Side-chain changes in a nanobody against an Actinocorallia hemerythrin-domain protein

The target was a hemerythrin HHE cation binding domain-containing protein from Actinocorallia. The site lay across helices and a short loop in the latter part of its chain, where hydrophobic side chains sat among lysines and arginines.

The target's sequence was: MTSEIRPPAVRPRTAGQPEADLTTFAIIHRAMRGEARRLAALTAEQGDLPFPAEREAALQRHLDHLLHEIHSHHAREDAIVWPVLVASAGAAIDLGPLTEDHAAIDPCLDRIRATRGVARATALADLRDLLDEHITEEEASVFPVLRRYVSKDDWDRCEKEIAKGPFGQMKWVVPLIAAYSTPPELAHLLKEAGPVMRLILRLTRPSFTRLSRAVYGA

The starting binder, a nanobody of 121 residues, was: EVQLVESGGGLVQAGGSLRLSCAASGFTYIVIGIDWYRQAPGKQRVVVASILSDGDTDYSNSVKGRFTISRDNAKNTVYLQMNSLKPEDTAVYYCAAYLYSSEGYTVTDYWGQGTQVTVSS

Backbone model:
């Protein structure tokens, strides 16, 4: 549980400090967009036809993880990333439009949970479109400000706070990040995170792979 | 103090069976997984079976279908049932437990002392 999320104390980056490393941030964005796109396509193809019971159970487990992560992602942005940006960049950024986007996403997640068949497919397509627009705007406006005003050390402390949470969700998120990483990105993440990340990935990847195959067929 | 104690090793003829036990004590953290590793003479230590806290299991190709990992939560013990043993299964077998911190990125590993398994032809 992450109910006690607090932003770290930060200072504006100075010219001698390395920039924030946004590799994980970019990859989790790619994964959320990618999974929303895949699930919208899968459920649209199925329409009102039921999935086989085992496949439907796998889909629900995967959806539970994805919807939880999407909600948590923008909650952590509001609680940690936005305050760090304000503390580091001051009035250089207007976060209002992005915060409004976050408010629109949660009702869509609720509709996905509450519906099946075509209604679920429609809600997933809406989520795909909302995420595509939101993440495109966020990366265009927030990433340059993070790189300019937030030091690598300060950003690393933010990422530690963002990563707090139950193992049950981390066991899905870590292999998801690996699945959406290019080989150079994954090599970079494993080098930066060290032996602990390699261990977590080794422990969690087989289970994630089986879940993904059960949902998507390969 | 976290302790892992393996037992059940020994000498067995090819085609036979053994059941290894890994009894765990002293945990104050959530255990996320337990592995069985083996190390044959002159070889690197390799994982042969894994069980996660949710019961999900995985096996190396060399033991799949012959070995079964299982867990008794009431006894805080993990087992490795080894059937159809072959001389190439001869090794020291180790259990390793991985404890997760609520901080979300800290994992500590603990290892037993190992138990010898010898499979004669």
């Amino acid at each position: 549980m992450t109910s006690e999320i607090r932003p770290p104390a930060v200072r504006p980056r100075t010219a001698g400090q390395p920039e924030a490393d946004l590799t994980t941030f970019a990859i989790i964005h790619r994964a959320m967009r990618g999974e929303a796109r895949r699930l919208a396509a899968l459920t649209a193809e199925q329409g009102d036809l039921p999935f086989p019971a085992e496949r439907e159970a796998a889909l629900q487990r995967h959806l539970d993880h994805l919807l939880h992560e999407i909600h948590s992602h923008h909650a952590r942005e509001d609680a940690i990333v936005w305050p760090v940006l304000v503390a580091s960049a001051g009035a250089a950024i207007d976060l209002g439009p992005l915060t409004e986007d976050h408010a629109a996403i949660d009702p869509c997640l609720d509709r996905i949970r509450a519906t099946r068949g075509v209604a679920r497919a429609t809600a997933l397509a809406d989520l795909r479109d909302l995420l595509d627009e939101h993440i495109t705007e966020e990366e265009a406006s927030v990433f340059p400000v993070l790189r300019r005003y937030v030091s690598k050390d300060d950003w690393d402390r933010c990422e530690k706070e963002i990563a707090k949470g139950p193992f049950g969700q981390m066991k899905w998120v870590v292999p998801l990040i690996a699945a959406y990483s290019t080989p150079p990105e994954l090599a970079h993440l494993l080098k930066e995170a060290g032996p602990v990340m390699r261990l977590i990935l080794r422990l969690t990847r087989p289970s994630f792979t089986r879940l993904s195959r059960a949902v998507y067929g390969a | 103090e976290v302790q892992l104690v393996e037992s059940g090793g020994g000498l067995v003829q090819a085609g036979g069976s053994l059941r290894l036990s890994c009894a765990a004590s002293g945990f104050t953290y959530i255990v996320i997984g337990i592995d069985w590793y083996r190390q044959a003479p002159g070889k690197q230590r390799v994982v042969v079976a894994s069980i996660l806290s949710d019961g999900d299991t995985d096996y190396s190709n060399s033991v799949k279908g012959r070995f079964t990992i299982s867990r008794d939560n009431a006894k805080n013990t993990v087992y490795l049932q080894m059937n159809s043993l072959k001389p190439e299964d001869t090794a020291v077998y180790y259990c390793a437990a991985y404890l997760y911190s609520s901080e979300g990125y800290t994992v500590t590993d603990y290892w037993g002392q190992g138990t010898q398994v010898t499979v004669s032809s």

Residues are numbered sequentially along each chain, not by an antibody scheme. Every structure and outcome here was computed, so the verdicts on binding describe predicted interfaces that no experiment has checked.

In the starting model, the binder's I32 in CDR1, L52 in CDR2, and Y98, Y100 and V107 in CDR3 covered a hydrophobic patch formed by the target's F167, M170, L199, I200 and L203. Around it were salt bridges from binder to target: D35 to R202, D54 to K171, D56 and D58 to R210, and E103 to K164. Each variant was built on the best design so far, which we will call the working design, and judged against it. Mutations always refer to the binder.

We begin with Y98H in CDR3. By the model's reckoning, this variant was a weaker binder than the starting design. The tyrosine had rested against the target's L199 and L203, and with histidine the nanobody could not be placed reliably. A smaller, more polar ring was probably a poorer partner for those leucines.

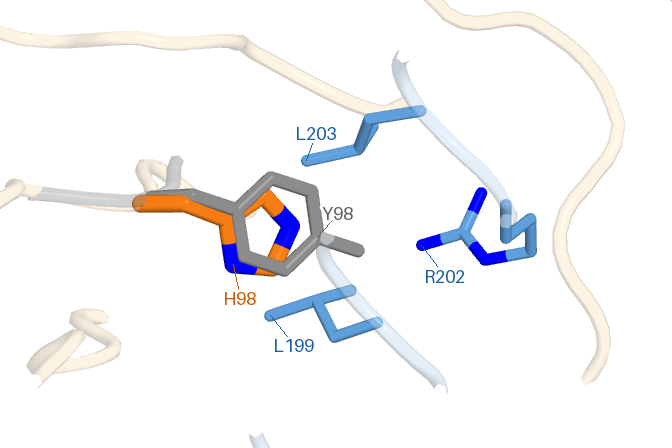
Y98H is shown near the target's L199, R202 and L203, with the old side chain gray, the new one orange and target residues blue. In every panel, a dashed line is a polar contact in that particular model; some don't hold up in repeat predictions, and the text doesn't count them.

The Y100E variant, also in CDR3, was expected to bind more weakly than the working design. Y100 had hydrogen-bonded to the backbone of the target's G165 while lying against F167 and M170. No dependable structure emerged for the variant, but a short, charged glutamate would seem ill suited to replacing a ring on that greasy surface.

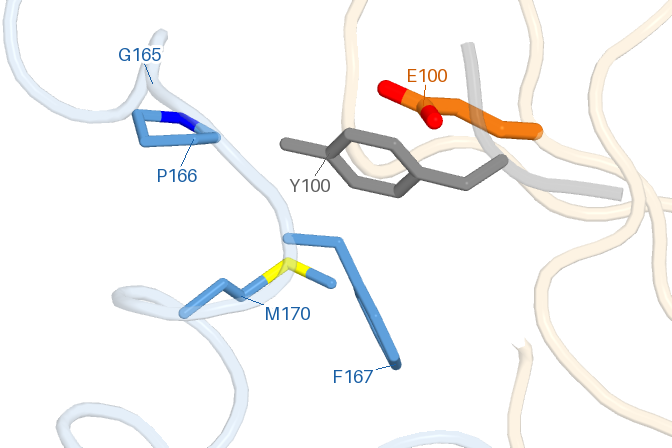
Y100E is shown with the target's G165, P166, F167 and M170.

G33A, in CDR1, was judged likely to be highly beneficial for binding, and it entered the working design. Glycine had made no lasting contact, whereas alanine's methyl group reached the target's L203. The binder's L52 and D56 also gained contacts with the target's K171, the latter a salt bridge. The methyl plausibly filled a small gap, and it may have steadied the backbone too, since alanine is less flexible than glycine.

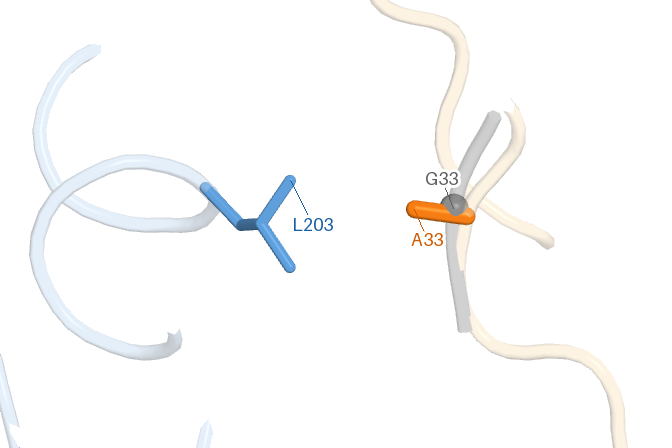
G33A is shown beside the target's L203.

The Y98E variant was one to drop, with far worse predicted binding. Tyrosine had touched the target's L199 in the working design. Glutamate instead met L190 and formed a salt bridge with R202, with the nanobody sitting differently. A new salt bridge apparently could not make up for losing the aromatic ring and the original arrangement.

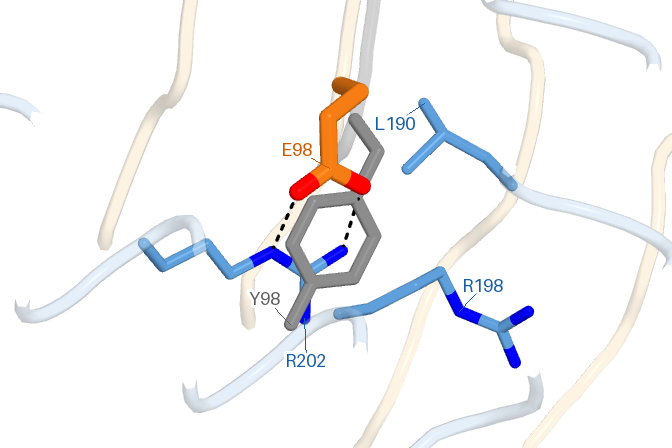
Y98E is shown with the target's L190, R198 and R202, the old binder laid onto the new pose.

The binder bearing D54T and T57S, both in CDR2, was predicted to stick far less well than the working design. D54 had paired with the target's K171, and T57 had made a backbone hydrogen bond to R210. The variant had no trustworthy placement. Losing the charge is a reasonable suspect, since serine resembles threonine, but neither mutation was tried alone.

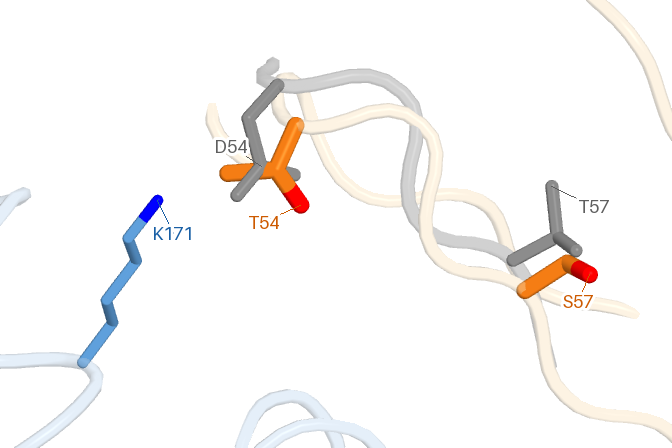
D54T and T57S are shown with the target's K171.

Next came I30E in CDR1 with L99E in CDR3. The model rated this variant a stronger binder, and both mutations were carried forward. Neither old residue had engaged the target consistently. Afterwards E30 only grazed the target's F167, E99 stayed clear, and the binder's D54 settled against K171. These contacts hardly explain the gain. Added negative charge may have suited a site rich in lysine and arginine, though we cannot credit either mutation separately.

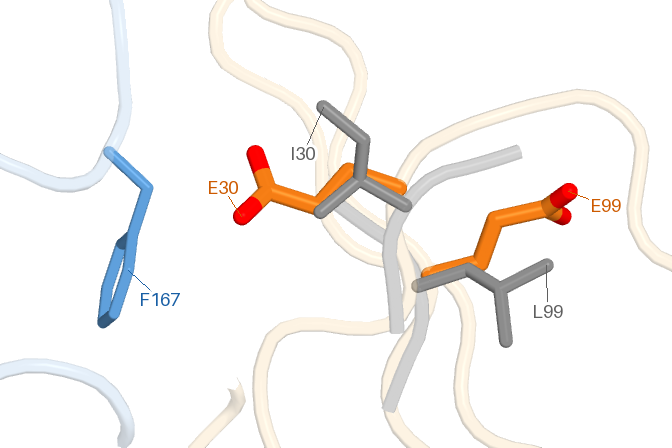
I30E and L99E are shown with the target's F167.

The Y98L variant was expected to show far weaker binding than the working design. By now Y98 both touched the target's L199 and L203 and hydrogen-bonded to R202. Leucine left the binding geometry uncertain. Taken with histidine and glutamate, this suggested that neither polarity nor hydrophobicity sufficed here, and that tyrosine's large ring and hydroxyl served well together.

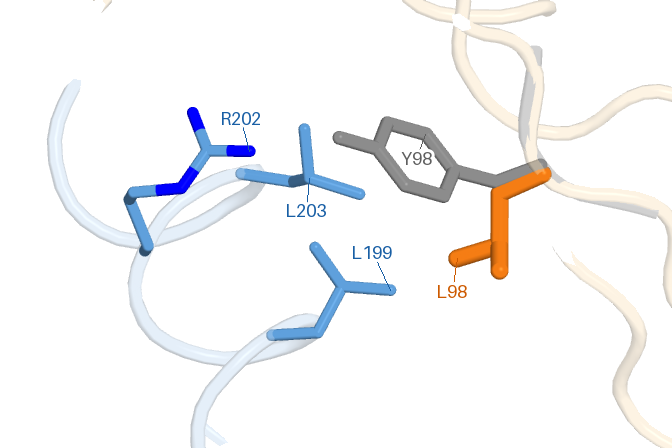
Y98L is shown with the target's L199, R202 and L203, the variant laid onto the earlier design's pose.

D56Q in CDR2 and S101D in CDR3 were together predicted to benefit binding, and both joined the working design. Position 56 stayed against the target's S207 but traded a salt bridge with K171 for a hydrogen bond to R210. Position 101 had no regular partner before or after. Elsewhere, the binder's Y105 gained contact with the target's K164, while L52 and D54 lost their packing against K171, and S102 its contact with G165. Net charge was unchanged, so the benefit may have come from rearranged contacts or better-placed charge, with each mutation's share unknown.

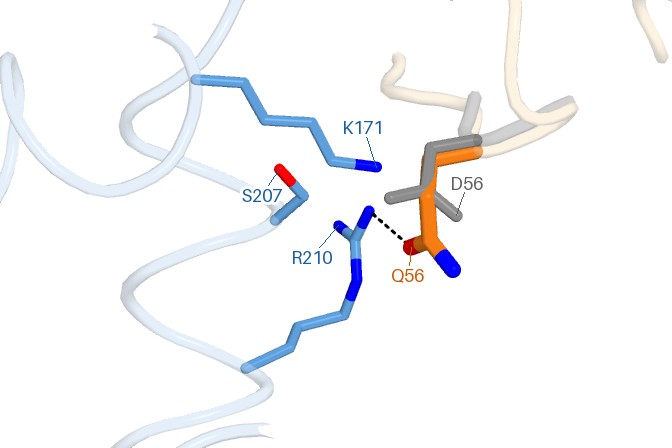
D56Q is shown with the target's K171, S207 and R210.

The variant with L52M and D54W, in CDR2, was dropped because its modelled binding was far worse. L52 had lain against the target's F167 and L203, and D54 had retained its salt bridge with K171. Now the nanobody shifted, with methionine touching only F167 and tryptophan lying on V196, L199 and I200. The large ring may have drawn the loop toward hydrophobic surface at the expense of the earlier fit.

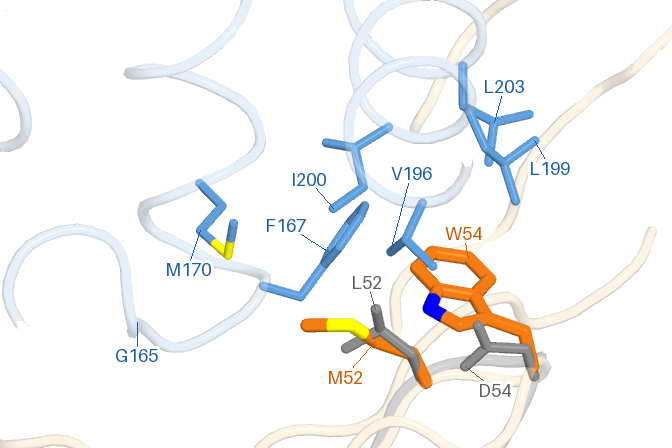
L52M and D54W are shown with target residues including F167, V196, L199, I200 and L203, the old binder laid onto the new pose.

The binder bearing L52H alone held the target far less well in the prediction. Leucine's contacts with the target's F167 and L203 gave way to a histidine hydrogen bond with R198, in another binding orientation. Because this mutation stood alone, it was good evidence that a polar ring could not do leucine's job on the hydrophobic patch.

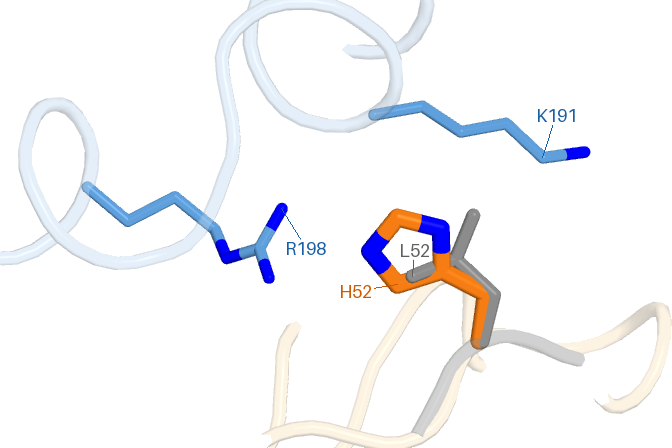
L52H is shown with the target's K191 and R198, the old binder laid onto the new pose.

I32L in CDR1 was then paired with G104R in CDR3. As the model saw it, this was a far weaker binder than the working design. Leucine kept isoleucine's contact with the target's F167 and added L203, while arginine, like the glycine before it, merely brushed K160. The contacts leave the loss unexplained. Altered branching at 32, a lost glycine, or positive charge near a lysine could each have contributed.

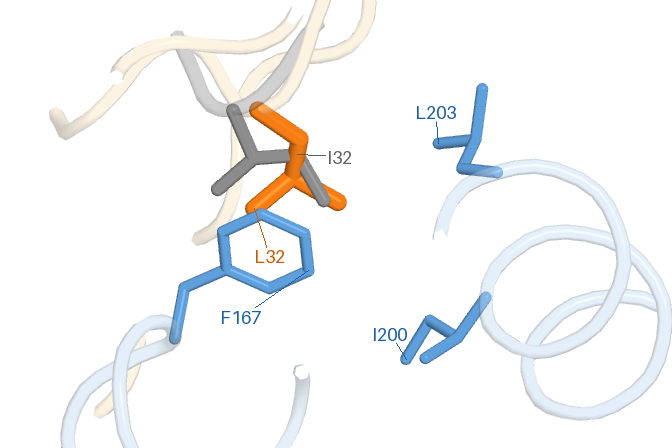
I32L is shown with the target's F167, I200 and L203.

The variant combining L52Q and Y100A was expected to bind much more weakly. Both original side chains had covered the target's F167, with L52 also reaching L203 and Y100 reaching M170 and the G165 backbone. In the rearranged complex, glutamine only skimmed G165 and M170, and alanine sat against L203. Removing so much hydrophobic surface probably undid the original fit.

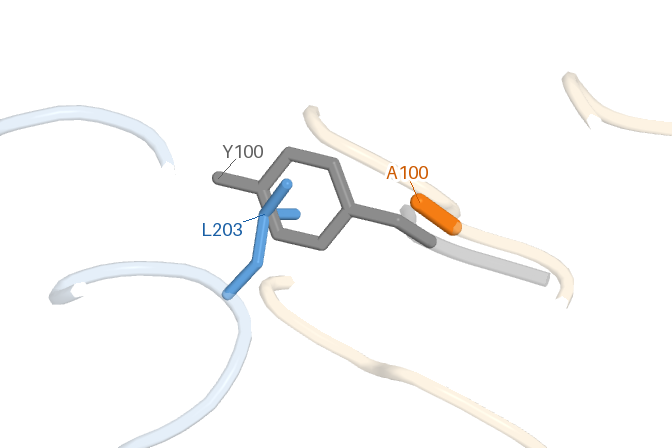
Y100A is shown with the target's L203, the old binder laid onto the new pose.

I32L with D54G was computed to be strongly detrimental to binding. Leucine again added the target's L203 to the existing F167 contact, but glycine could not keep the salt bridge with K171. The binder's Q56 also lost its hydrogen bond to R210, and Y105 its contact with M170. The missing aspartate offered a plausible cause, although I32L may have shared the blame.

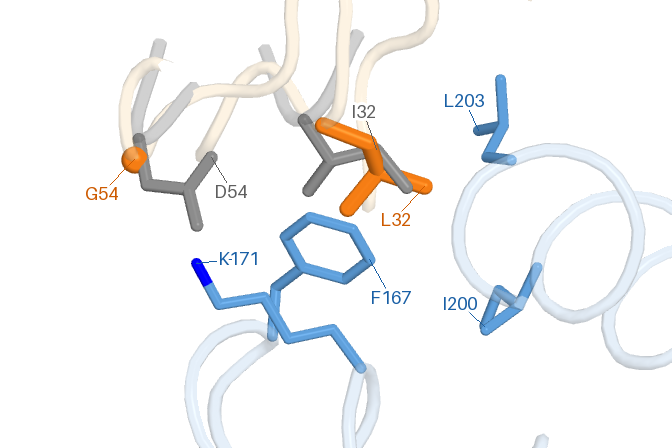
I32L and D54G are shown with the target's F167, K171, I200 and L203.

The variant with E30W in CDR1 and Y105M in CDR3 was set aside, as it was predicted to bind worse. Y105 had spread across the target's K160, A163, K164 and M170, whereas methionine reached only A163 and K164. Tryptophan lacked even glutamate's faint contact with F167. The binder's V47 gained contact with R202, but E103 lost a backbone hydrogen bond to K164. Reduced coverage at 105, lost charge at 30, or both could account for the result.

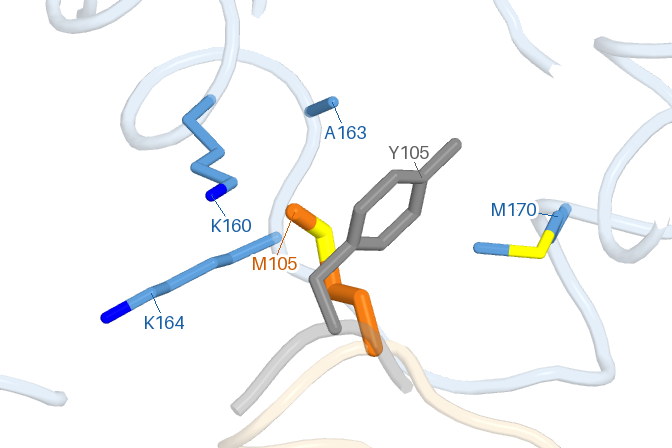
Y105M is shown with the target's K160, A163, K164 and M170.

The binder carrying L52M and D54K was modelled as sticking far less well than the working design. Methionine preserved leucine's contacts with the target's F167 and L203, but lysine put a positive charge near K171, where there had been a salt bridge. The binder's Q56 and T57 lost their hydrogen bonds to R210, and Y98 slipped off L203. Charge repulsion seemed the likelier cause, though methionine was never tested alone.

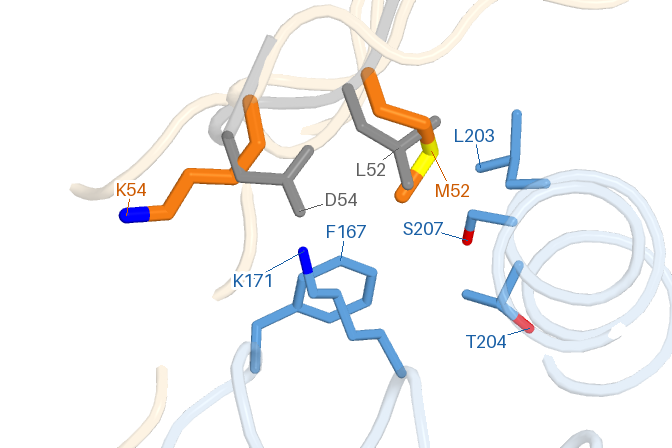
L52M and D54K are shown with the target's F167, K171, L203, T204 and S207.

A33I with L52M gave, by the model's estimate, a far weaker binder. A33 and L52 had both touched the target's L203, with L52 also on F167, and the variant yielded no reliable complex. If alanine had filled a small gap, isoleucine may have overfilled it, although the methionine could also have mattered.

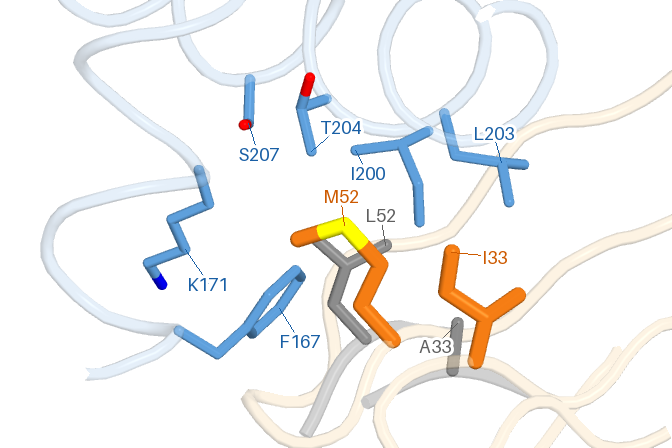
A33I and L52M are shown with target residues including F167, I200 and L203.

The variant with I32L and L52F was expected to show far weaker binding than the working design. I32 and L52 had shared the target's F167, and L52 had also met L203. With no secure placement for the variant, we can only infer that a bulkier ring and a differently branched neighbour suited that surface poorly.

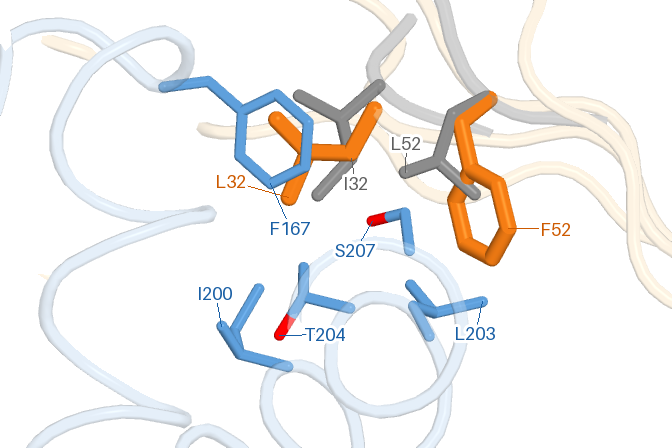
I32L and L52F are shown with target residues including F167, I200 and L203, the variant laid onto the earlier design's pose.

The best design overall therefore carried I30E, G33A, D56Q, L99E and S101D. It was predicted to bind far better than the start, and its interface was modelled with confidence.

Its sequence was: EVQLVESGGGLVQAGGSLRLSCAASGFTYEVIAIDWYRQAPGKQRVVVASILSDGQTDYSNSVKGRFTISRDNAKNTVYLQMNSLKPEDTAVYYCAAYEYDSEGYTVTDYWGQGTQVTVSS

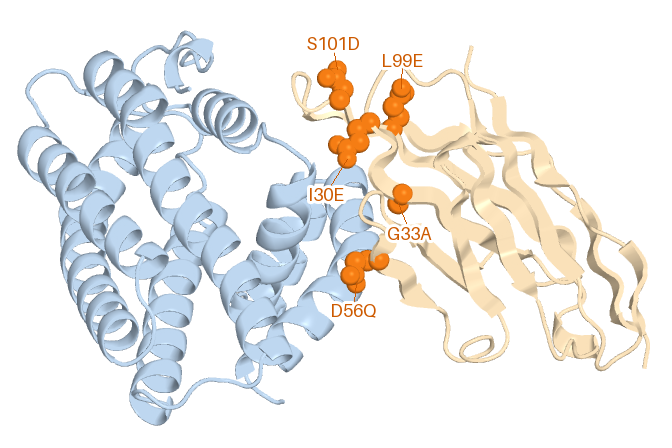
The whole final complex is shown with the target pale blue, the binder pale orange and the side chains that differ from the start as orange spheres.

So what did this target want from a binder? The predictions favored a closely fitted hydrophobic centre, with the binder's I32, A33 and L52 over the target's F167 and L203, and V107 on V196 and L199. Alanine at 33 was the one gain traceable to a single mutation. They also favored tyrosines in CDR3: Y98 against the target's L199, L203 and R202, Y100 against G165, F167 and M170, and, on less direct evidence, Y105 along K160, A163 and K164.

Around that centre, they favored acidic or hydrogen-bonding partners for the target's basic residues: D54 for K171, Q56 and T57 for R210, and the unvaried D35 and Y37 for R202. Acidic residues at 30, 99 and 101 accompanied gains, though only in paired mutations. The predictions argued against replacing Y98 or Y100 and against making 52 polar. With the same caution about pairs, they also disfavored removing the negative charge at 54 and enlarging or reshaping the side chains at 32, 33 and 52.